Researcher: The target is the small subunit of a bacterial assimilatory nitrite reductase [NAD(P)H].

Target sequence: MEALENAVSDLNVTPVWKRLCLMEEIPRLGSRVVKSSAGDLAVFRTADDEVFAVHDKCPHKGGPLSQGIVHGRSVTCPLHSWKIDLTTGQAQAPDVGCTKPFRVKVEDGLVWLALG

Starting nanobody: DVQLVESGGGLVQAGGSLRLSCAASGFTFSDYTMYWGRQAPGKGREWVSGIYYDSGATAYASSVKGRFTISRDNAKNTLYLQMNNLKPEDTALYYCVKPEYDSDSPTFYIDAEDYWGQGTQVTVSS

Here is the predicted structure of the unmutated complex.
Amino acid sequence: MEALENAVSDLNVTPVWKRLCLMEEIPRLGSRVVKSSAGDLAVFRTADDEVFAVHDKCPHKGGPLSQGIVHGRSVTCPLHSWKIDLTTGQAQAPDVGCTKPFRVKVEDGLVWLALG
Amino acid sequence: DVQLVESGGGLVQAGGSLRLSCAASGFTFSDYTMYWGRQAPGKGREWVSGIYYDSGATAYASSVKGRFTISRDNAKNTLYLQMNNLKPEDTALYYCVKPEYDSDSPTFYIDAEDYWGQGTQVTVSS
């Protein structure tokens, strides 16, 4: 696409949205693990019905974030209690590291996930 | 064997109504969120509507919201789609769709294929 080639990073941002589930299938203050060609993702639902997706891997030693405790827009890793900001995938200070965030949206109660 | 058998399609004039049914067997229907999908001529498959296992939540594609109503009868293992105010762009083969995993599964597979029935044809004339 010619218009996207004028911005170097935009060549890889054409998402393919896939239907995942109804939002009600994700527990509030909890998550579902999504297995994909991009690896395992954790899809979280906050108390306010916001939905976020990150790789299901804590930047510290790879613990499964899906088993963590959700607070606000963050998840606390179950292994060493690192707090990960779900909006960015970044560990909160003083810890350092990130897990990849994925685009996710809710349309009329249906959750869509983009892997690309 | 999962079996999904759709019925109730047909030819209808714009503004008309149809009610589709899907008889389900080979799995515990009441454990699963269920969906309707469709495929119009020359287009890929698209989702239409979904309903939680206990009917406690529903979802609709924006193109059908307000006109279509999904429902289910878990005692009869049957999924329904009431389609009102039909438009020519609703012309499609309509499919009953079962996801791979039940509603309480902690793990989904985004790339796994859902189970799709044989479909029932809906044709809306102007």

Modeller: All structures and outcomes here are computed, not measured.

Researcher: What does Ser103→Gly/Phe108→Tyr/Ala112→Leu do in the binder's CDR3?

Modeller: Ser103 hydrogen-bonds to target Glu25, while Ala112 has no steady contact. Phe108 lies against target Leu20, Cys21, Glu25 and Arg32, pairing its backbone with Val33 and Lys35. The variant scores above the start and becomes the working design. Gly103 loses the Glu25 bond, but Tyr108 makes one and keeps the backbone pairing. Its hydroxyl may help, though the substitutions are not separated.

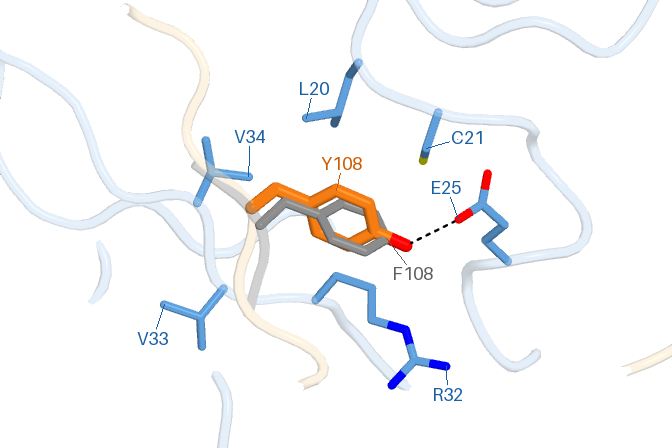
Phe108→Tyr beside target Leu20, Glu25 and Arg32, with the old side chain gray, the new orange and target residues blue. The close-ups each come from a single predicted structure, whose polar contacts are dashed; the discussion ignores those that don't recur across predictions.

Researcher: And Pro99→Gln/Asp111→Leu?

Modeller: Pro99 grazes target Arg19. Asp111 forms a salt bridge with target Lys18, touches Ser36 and hydrogen-bonds to Ser37. The predicted effect is strongly negative, with no reliable placement of the binder. Leucine cannot replace those polar bonds, which may contribute.

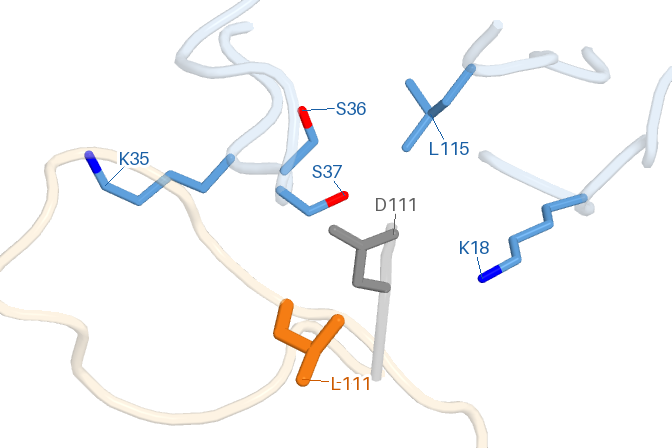
Asp111→Leu, laid onto the earlier pose, near target Lys18, Ser36 and Ser37.

Researcher: What about Tyr35→Arg in CDR1?

Modeller: Tyr35 hydrogen-bonds to target Arg19 and rests against it, Leu22 and Leu110. This variant scores far below the working design, and its pose is uncertain. A positive charge probably sits poorly between an arginine and two leucines.

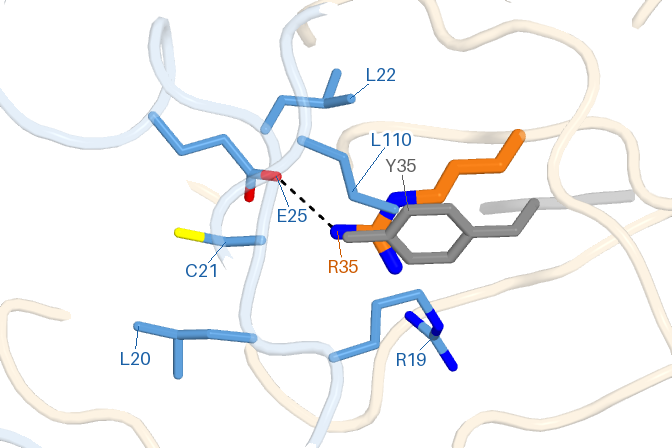
Tyr35→Arg among target Arg19, Leu22 and Leu110.

Researcher: How does Asp104→Asn/Pro106→Arg fare in CDR3?

Modeller: Asp104 has no lasting contact, and Pro106 makes a backbone hydrogen bond with target Val33. The pair is predicted to be advantageous and is carried forward. Asn104 stays free, while Arg106 gives up that bond and lies against target Arg32 despite their like charges. These contacts do not explain the gain.

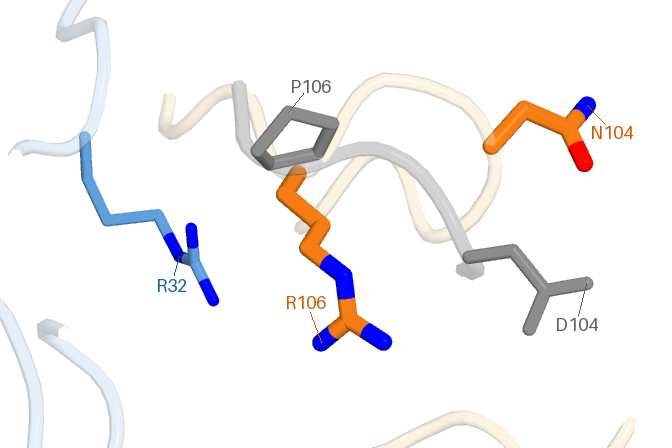
Asp104→Asn/Pro106→Arg with target Arg32.

Researcher: What happens with Pro99→Ala/Arg106→Glu?

Modeller: Pro99 brushes target Arg19, and Arg106 leans on Arg32. The variant scores below the working design. Ala99 still brushes Arg19 and Glu106 forms a salt bridge with Arg32, while binder Tyr52 loses target Glu24. Matching charges evidently does not ensure a better prediction.

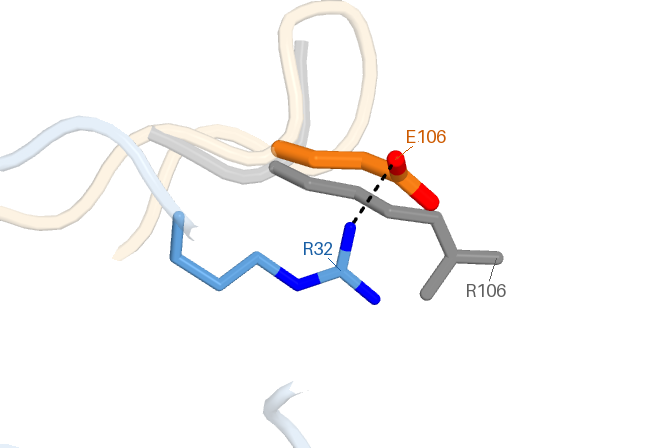
Arg106→Glu beside target Arg32.

Researcher: And Tyr52→His/Pro99→Asp/Asp111→Arg?

Modeller: Tyr52, in CDR2, covers target Glu24 and Glu25. Pro99 is near Arg19, and Asp111 bonds to Lys18 and Ser37. The combination is predicted to be severely damaging and yields no dependable pose. Putting arginine near the target's positive Lys18 is one plausible cause.

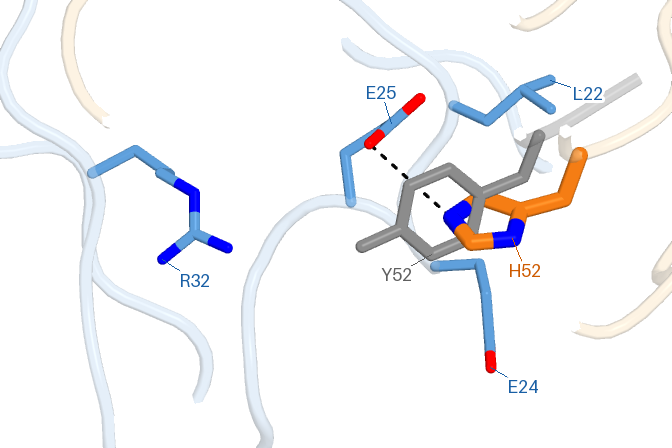
Tyr52→His near target Leu22, Glu24 and Glu25.

Researcher: What of Tyr101→Arg/Tyr108→Met/Ile110→Thr, all in CDR3?

Modeller: Tyr101 skims target Glu25, to which Tyr108 hydrogen-bonds. Ile110 nestles among target Lys18, Leu20, Val34, Ser36 and Leu115. The predicted effect is strongly negative. Arg101 gains a salt bridge with Glu25, but Met108 loses its hydrogen bond there, Thr110 loses Lys18, Leu20 and Val34, and binder Asp111 loses its polar bonds. Those losses probably outweigh the new charge pair.

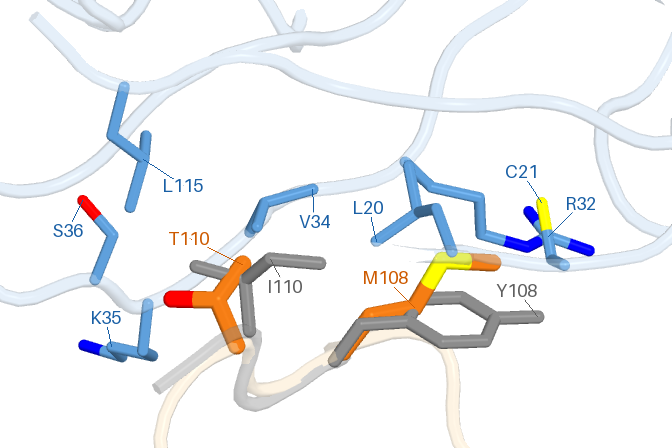
Tyr108→Met/Ile110→Thr with target Leu20, Val34 and Leu115.

Researcher: How about Thr33→Asn/Tyr109→Trp/Ile110→Pro?

Modeller: Thr33, in CDR1, touches target Leu22 and hydrogen-bonds to Glu25. Tyr109 lies along target Lys35, whose backbone pairs with Ile110. This variant scores far below the working design and cannot be placed confidently. Proline lacks a backbone NH, so it may disrupt the pairing with the target's strand.

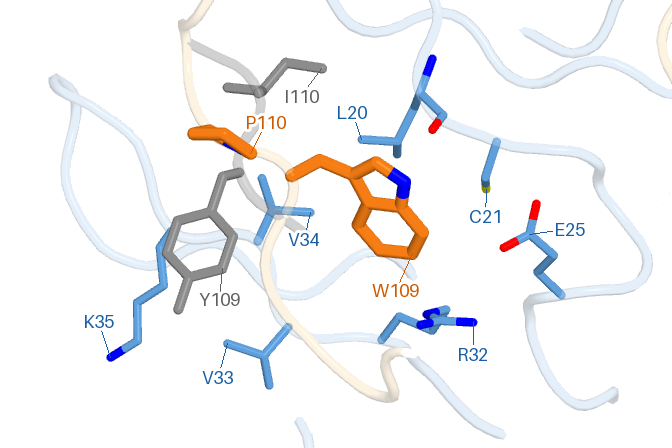
Tyr109→Trp/Ile110→Pro with target Val33, Val34 and Lys35.

Researcher: What does Asp111→Trp do alone?

Modeller: Asp111 engages target Lys18, Ser36 and Ser37. Replacing it is predicted to be damaging. Trp111 touches Ser36 and hydrogen-bonds to the target's Lys35 backbone, but the salt bridge and Ser37 bonds disappear. This polar spot seems to suit a small acid better than a large ring.

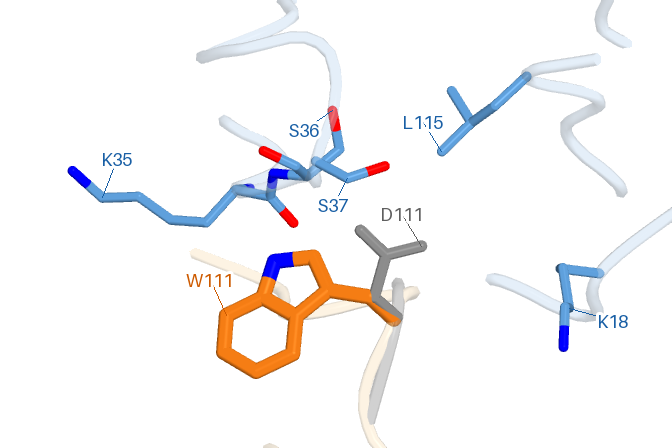
Asp111→Trp near target Lys18, Lys35, Ser36 and Ser37.

Researcher: And Arg106→Pro/Tyr108→Phe, restoring two starting residues?

Modeller: Arg106 rests on target Arg32, and Tyr108 bonds to Glu25. The reversion scores far below the working design. Pro106 regains its backbone bond with target Val33, while Phe108 keeps the ring's packing but loses the Glu25 hydrogen bond. That fits a useful hydroxyl, although position 106 may share responsibility.

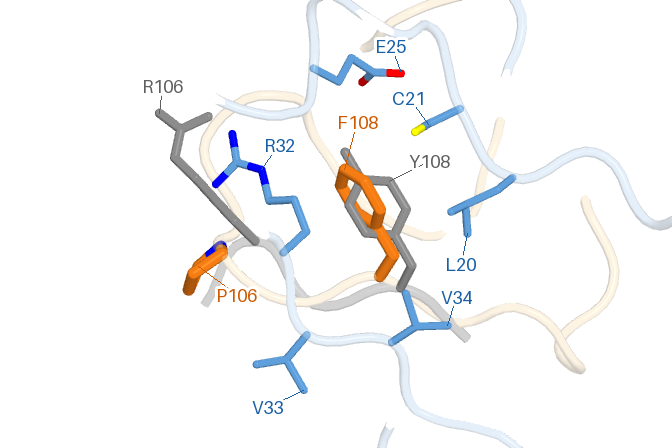
Arg106→Pro/Tyr108→Phe with target Glu25, Arg32 and Val33.

Researcher: What about restoring serine with Gly103→Ser?

Modeller: Gly103 has no steady target contact. The predicted effect is positive, and this becomes the working design. Ser103 has no steady contact either, so the interface offers no explanation. Serine might make the loop less flexible.

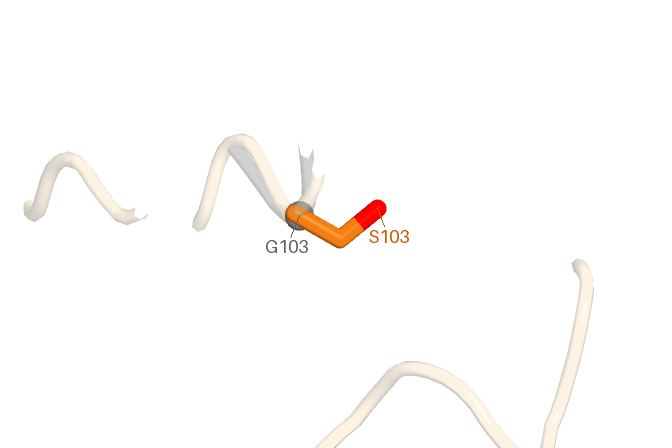
Gly103→Ser, with no target residue close enough to draw.

Researcher: How does Tyr35→Glu/Tyr108→Met/Asp114→Gln fare?

Modeller: Tyr35 touches target Arg19 and Leu22, Tyr108 bonds to Glu25, and Asp114 in CDR3 forms a salt bridge with Arg19. The set is predicted to be highly damaging. Glu35 now pairs with Arg19 but loses Leu22, Gln114 only hydrogen-bonds to Arg19, and Met108 lacks the Glu25 bond. Moving the salt bridge apparently cannot compensate for removing both tyrosines.

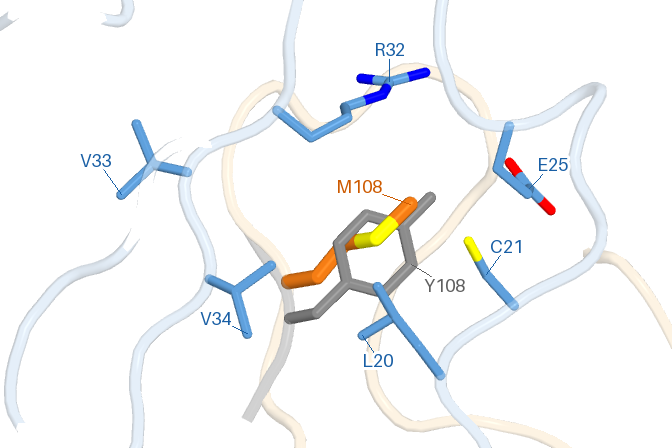
Tyr108→Met among target Leu20, Cys21, Glu25 and Arg32.

Researcher: And Thr33→Ser/Ile110→Gly?

Modeller: Thr33 contacts target Leu22 and Glu25, while Ile110 covers a patch including Leu20, Val34, Leu113 and Leu115. The variant scores below the working design. Ser33 keeps the Glu25 hydrogen bond and Gly110 the backbone bond to target Lys35, but both lose their packing, and binder Asp111 loses its salt bridge. This suggests that nonpolar bulk matters alongside hydrogen bonds.

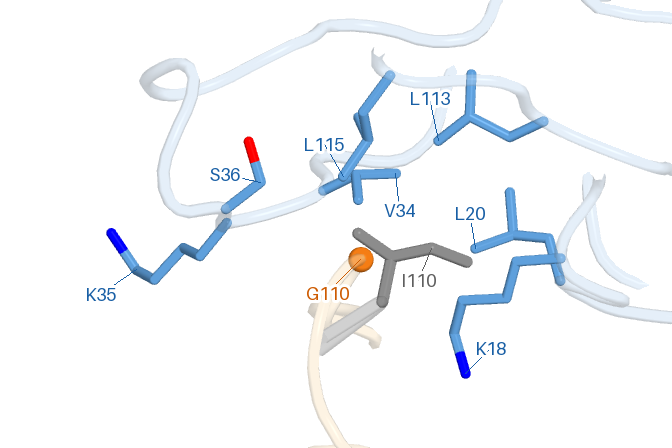
Ile110→Gly with target Leu20, Val34, Leu113 and Leu115.

Researcher: What comes of Ala59→Leu/Tyr109→Phe/Asp114→Ser?

Modeller: Ala59, in CDR2, sits against target Gly109. Binder Tyr109 touches target Lys35, and Asp114 pairs with Arg19. The predicted effect is strongly negative, and no trustworthy pose emerges. Crowding by leucine or loss of the salt bridge could be responsible.

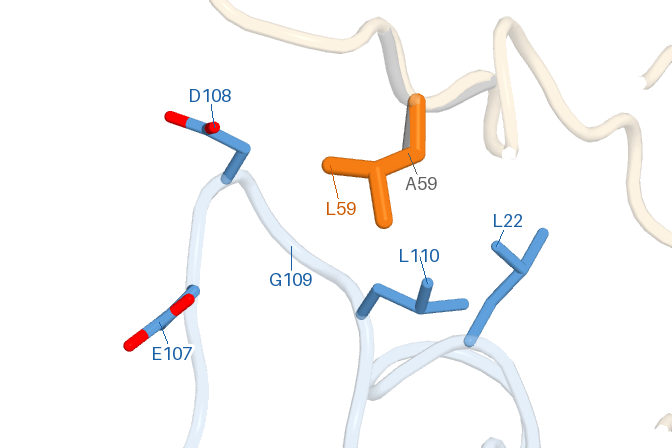
Ala59→Leu, laid onto the earlier pose, near target Asp108, Gly109 and Leu110.

Researcher: What about Glu100→Arg in CDR3?

Modeller: Glu100 makes no persistent target contact. The substitution is predicted to be tolerated, scoring about level, and is not kept. Arg100 also stays clear of the target, probably explaining why the charge reversal matters so little.

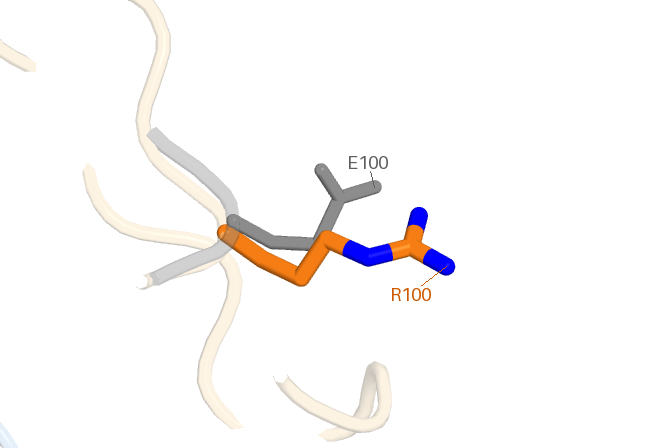
Glu100→Arg, with no target residue near enough to show.

Researcher: And Tyr108→Arg/Tyr109→Phe?

Modeller: Tyr108 sits among target Leu20, Cys21, Glu25, Arg32 and Val34, with Tyr109 against Lys35. The pair scores far below the working design. The binder adopts a different pose, where Arg108 has no steady contact and Phe109 meets target Arg19. Arginine probably suits the partly hydrophobic site beside Arg32 poorly.

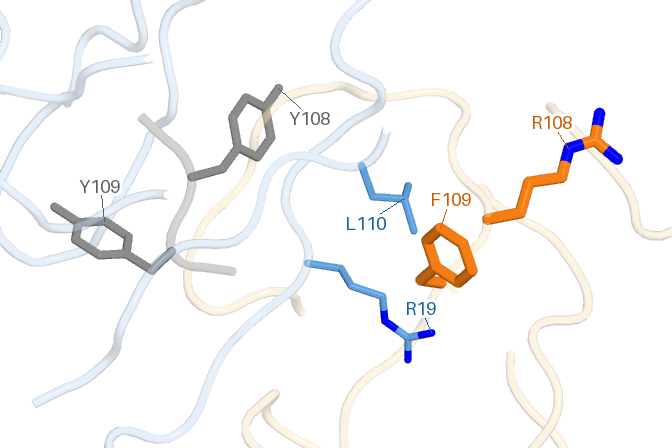
Tyr108→Arg/Tyr109→Phe, with the old binder laid onto the new pose, near target Arg19 and Leu110.

Researcher: How does Tyr35→His/Thr107→His/Tyr109→Ile do?

Modeller: Tyr35 bonds to target Arg19 and touches Leu22. Thr107 rests on target Val33 and Lys35, and Tyr109 on Lys35. Together the substitutions are predicted to be very damaging. Ile109 retains its contact, but His35 only touches Arg19, His107 disengages, and binder Tyr108 loses its backbone bond with Val33. Both the CDR1 contact and the strand pairing appear to suffer.

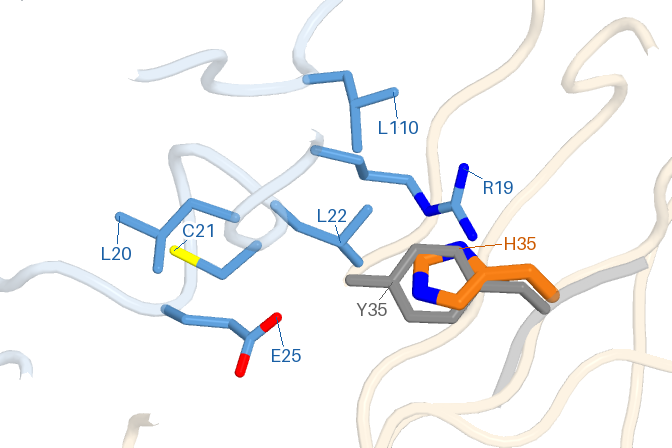
Tyr35→His near target Arg19 and Leu22.

Researcher: Which design is best overall?

Modeller: The one carrying Asp104→Asn/Pro106→Arg/Phe108→Tyr/Ala112→Leu, with position 103 back to serine. It scores far above the start, and its interface is predicted with confidence.

Final nanobody: DVQLVESGGGLVQAGGSLRLSCAASGFTFSDYTMYWGRQAPGKGREWVSGIYYDSGATAYASSVKGRFTISRDNAKNTLYLQMNNLKPEDTALYYCVKPEYDSNSRTYYIDLEDYWGQGTQVTVSS

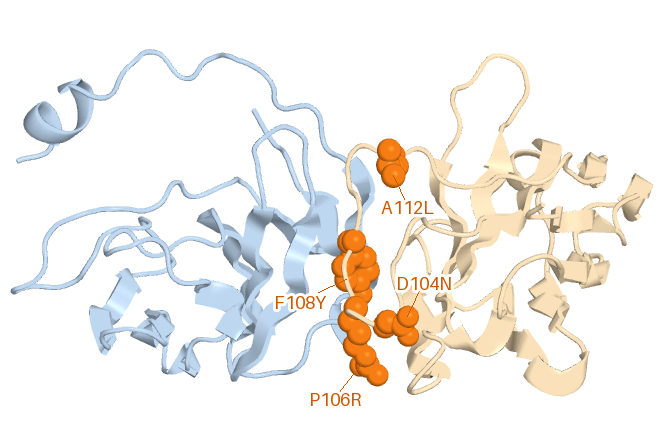
The final complex, with the target pale blue, the binder pale orange and side chains that differ from the start as orange spheres.

Researcher: What does this target want from a binder?

Modeller: The predictions favor a CDR3 whose backbone, at positions 108 and 110, pairs with the target strand at Val33 and Lys35. Binder position 108 suits tyrosine, combining ring packing with a hydrogen bond to target Glu25. Position 110 suits a branched hydrophobic residue such as isoleucine over target Leu20, Val34, Leu113 and Leu115. Aspartates at binder positions 111 and 114 complement target Lys18 and Arg19.

Around that core, the favored design keeps binder Thr33 on target Glu25, Tyr35 on Arg19 and Leu22, Tyr52 on Glu24 and Glu25, and a small Ala59 against Gly109. Its framework contributes Trp47 against target Leu110 and Trp112, and Lys65 opposite Asp108. Binder Asn104 and Arg106 are favored as a pair, for unclear reasons.

The predictions argue most directly against arginine at binder position 35 and tryptophan at 111. Combined substitutions also caution against losing the tyrosine at 108, placing small residues or proline at 110, and trading existing packing for a new salt bridge.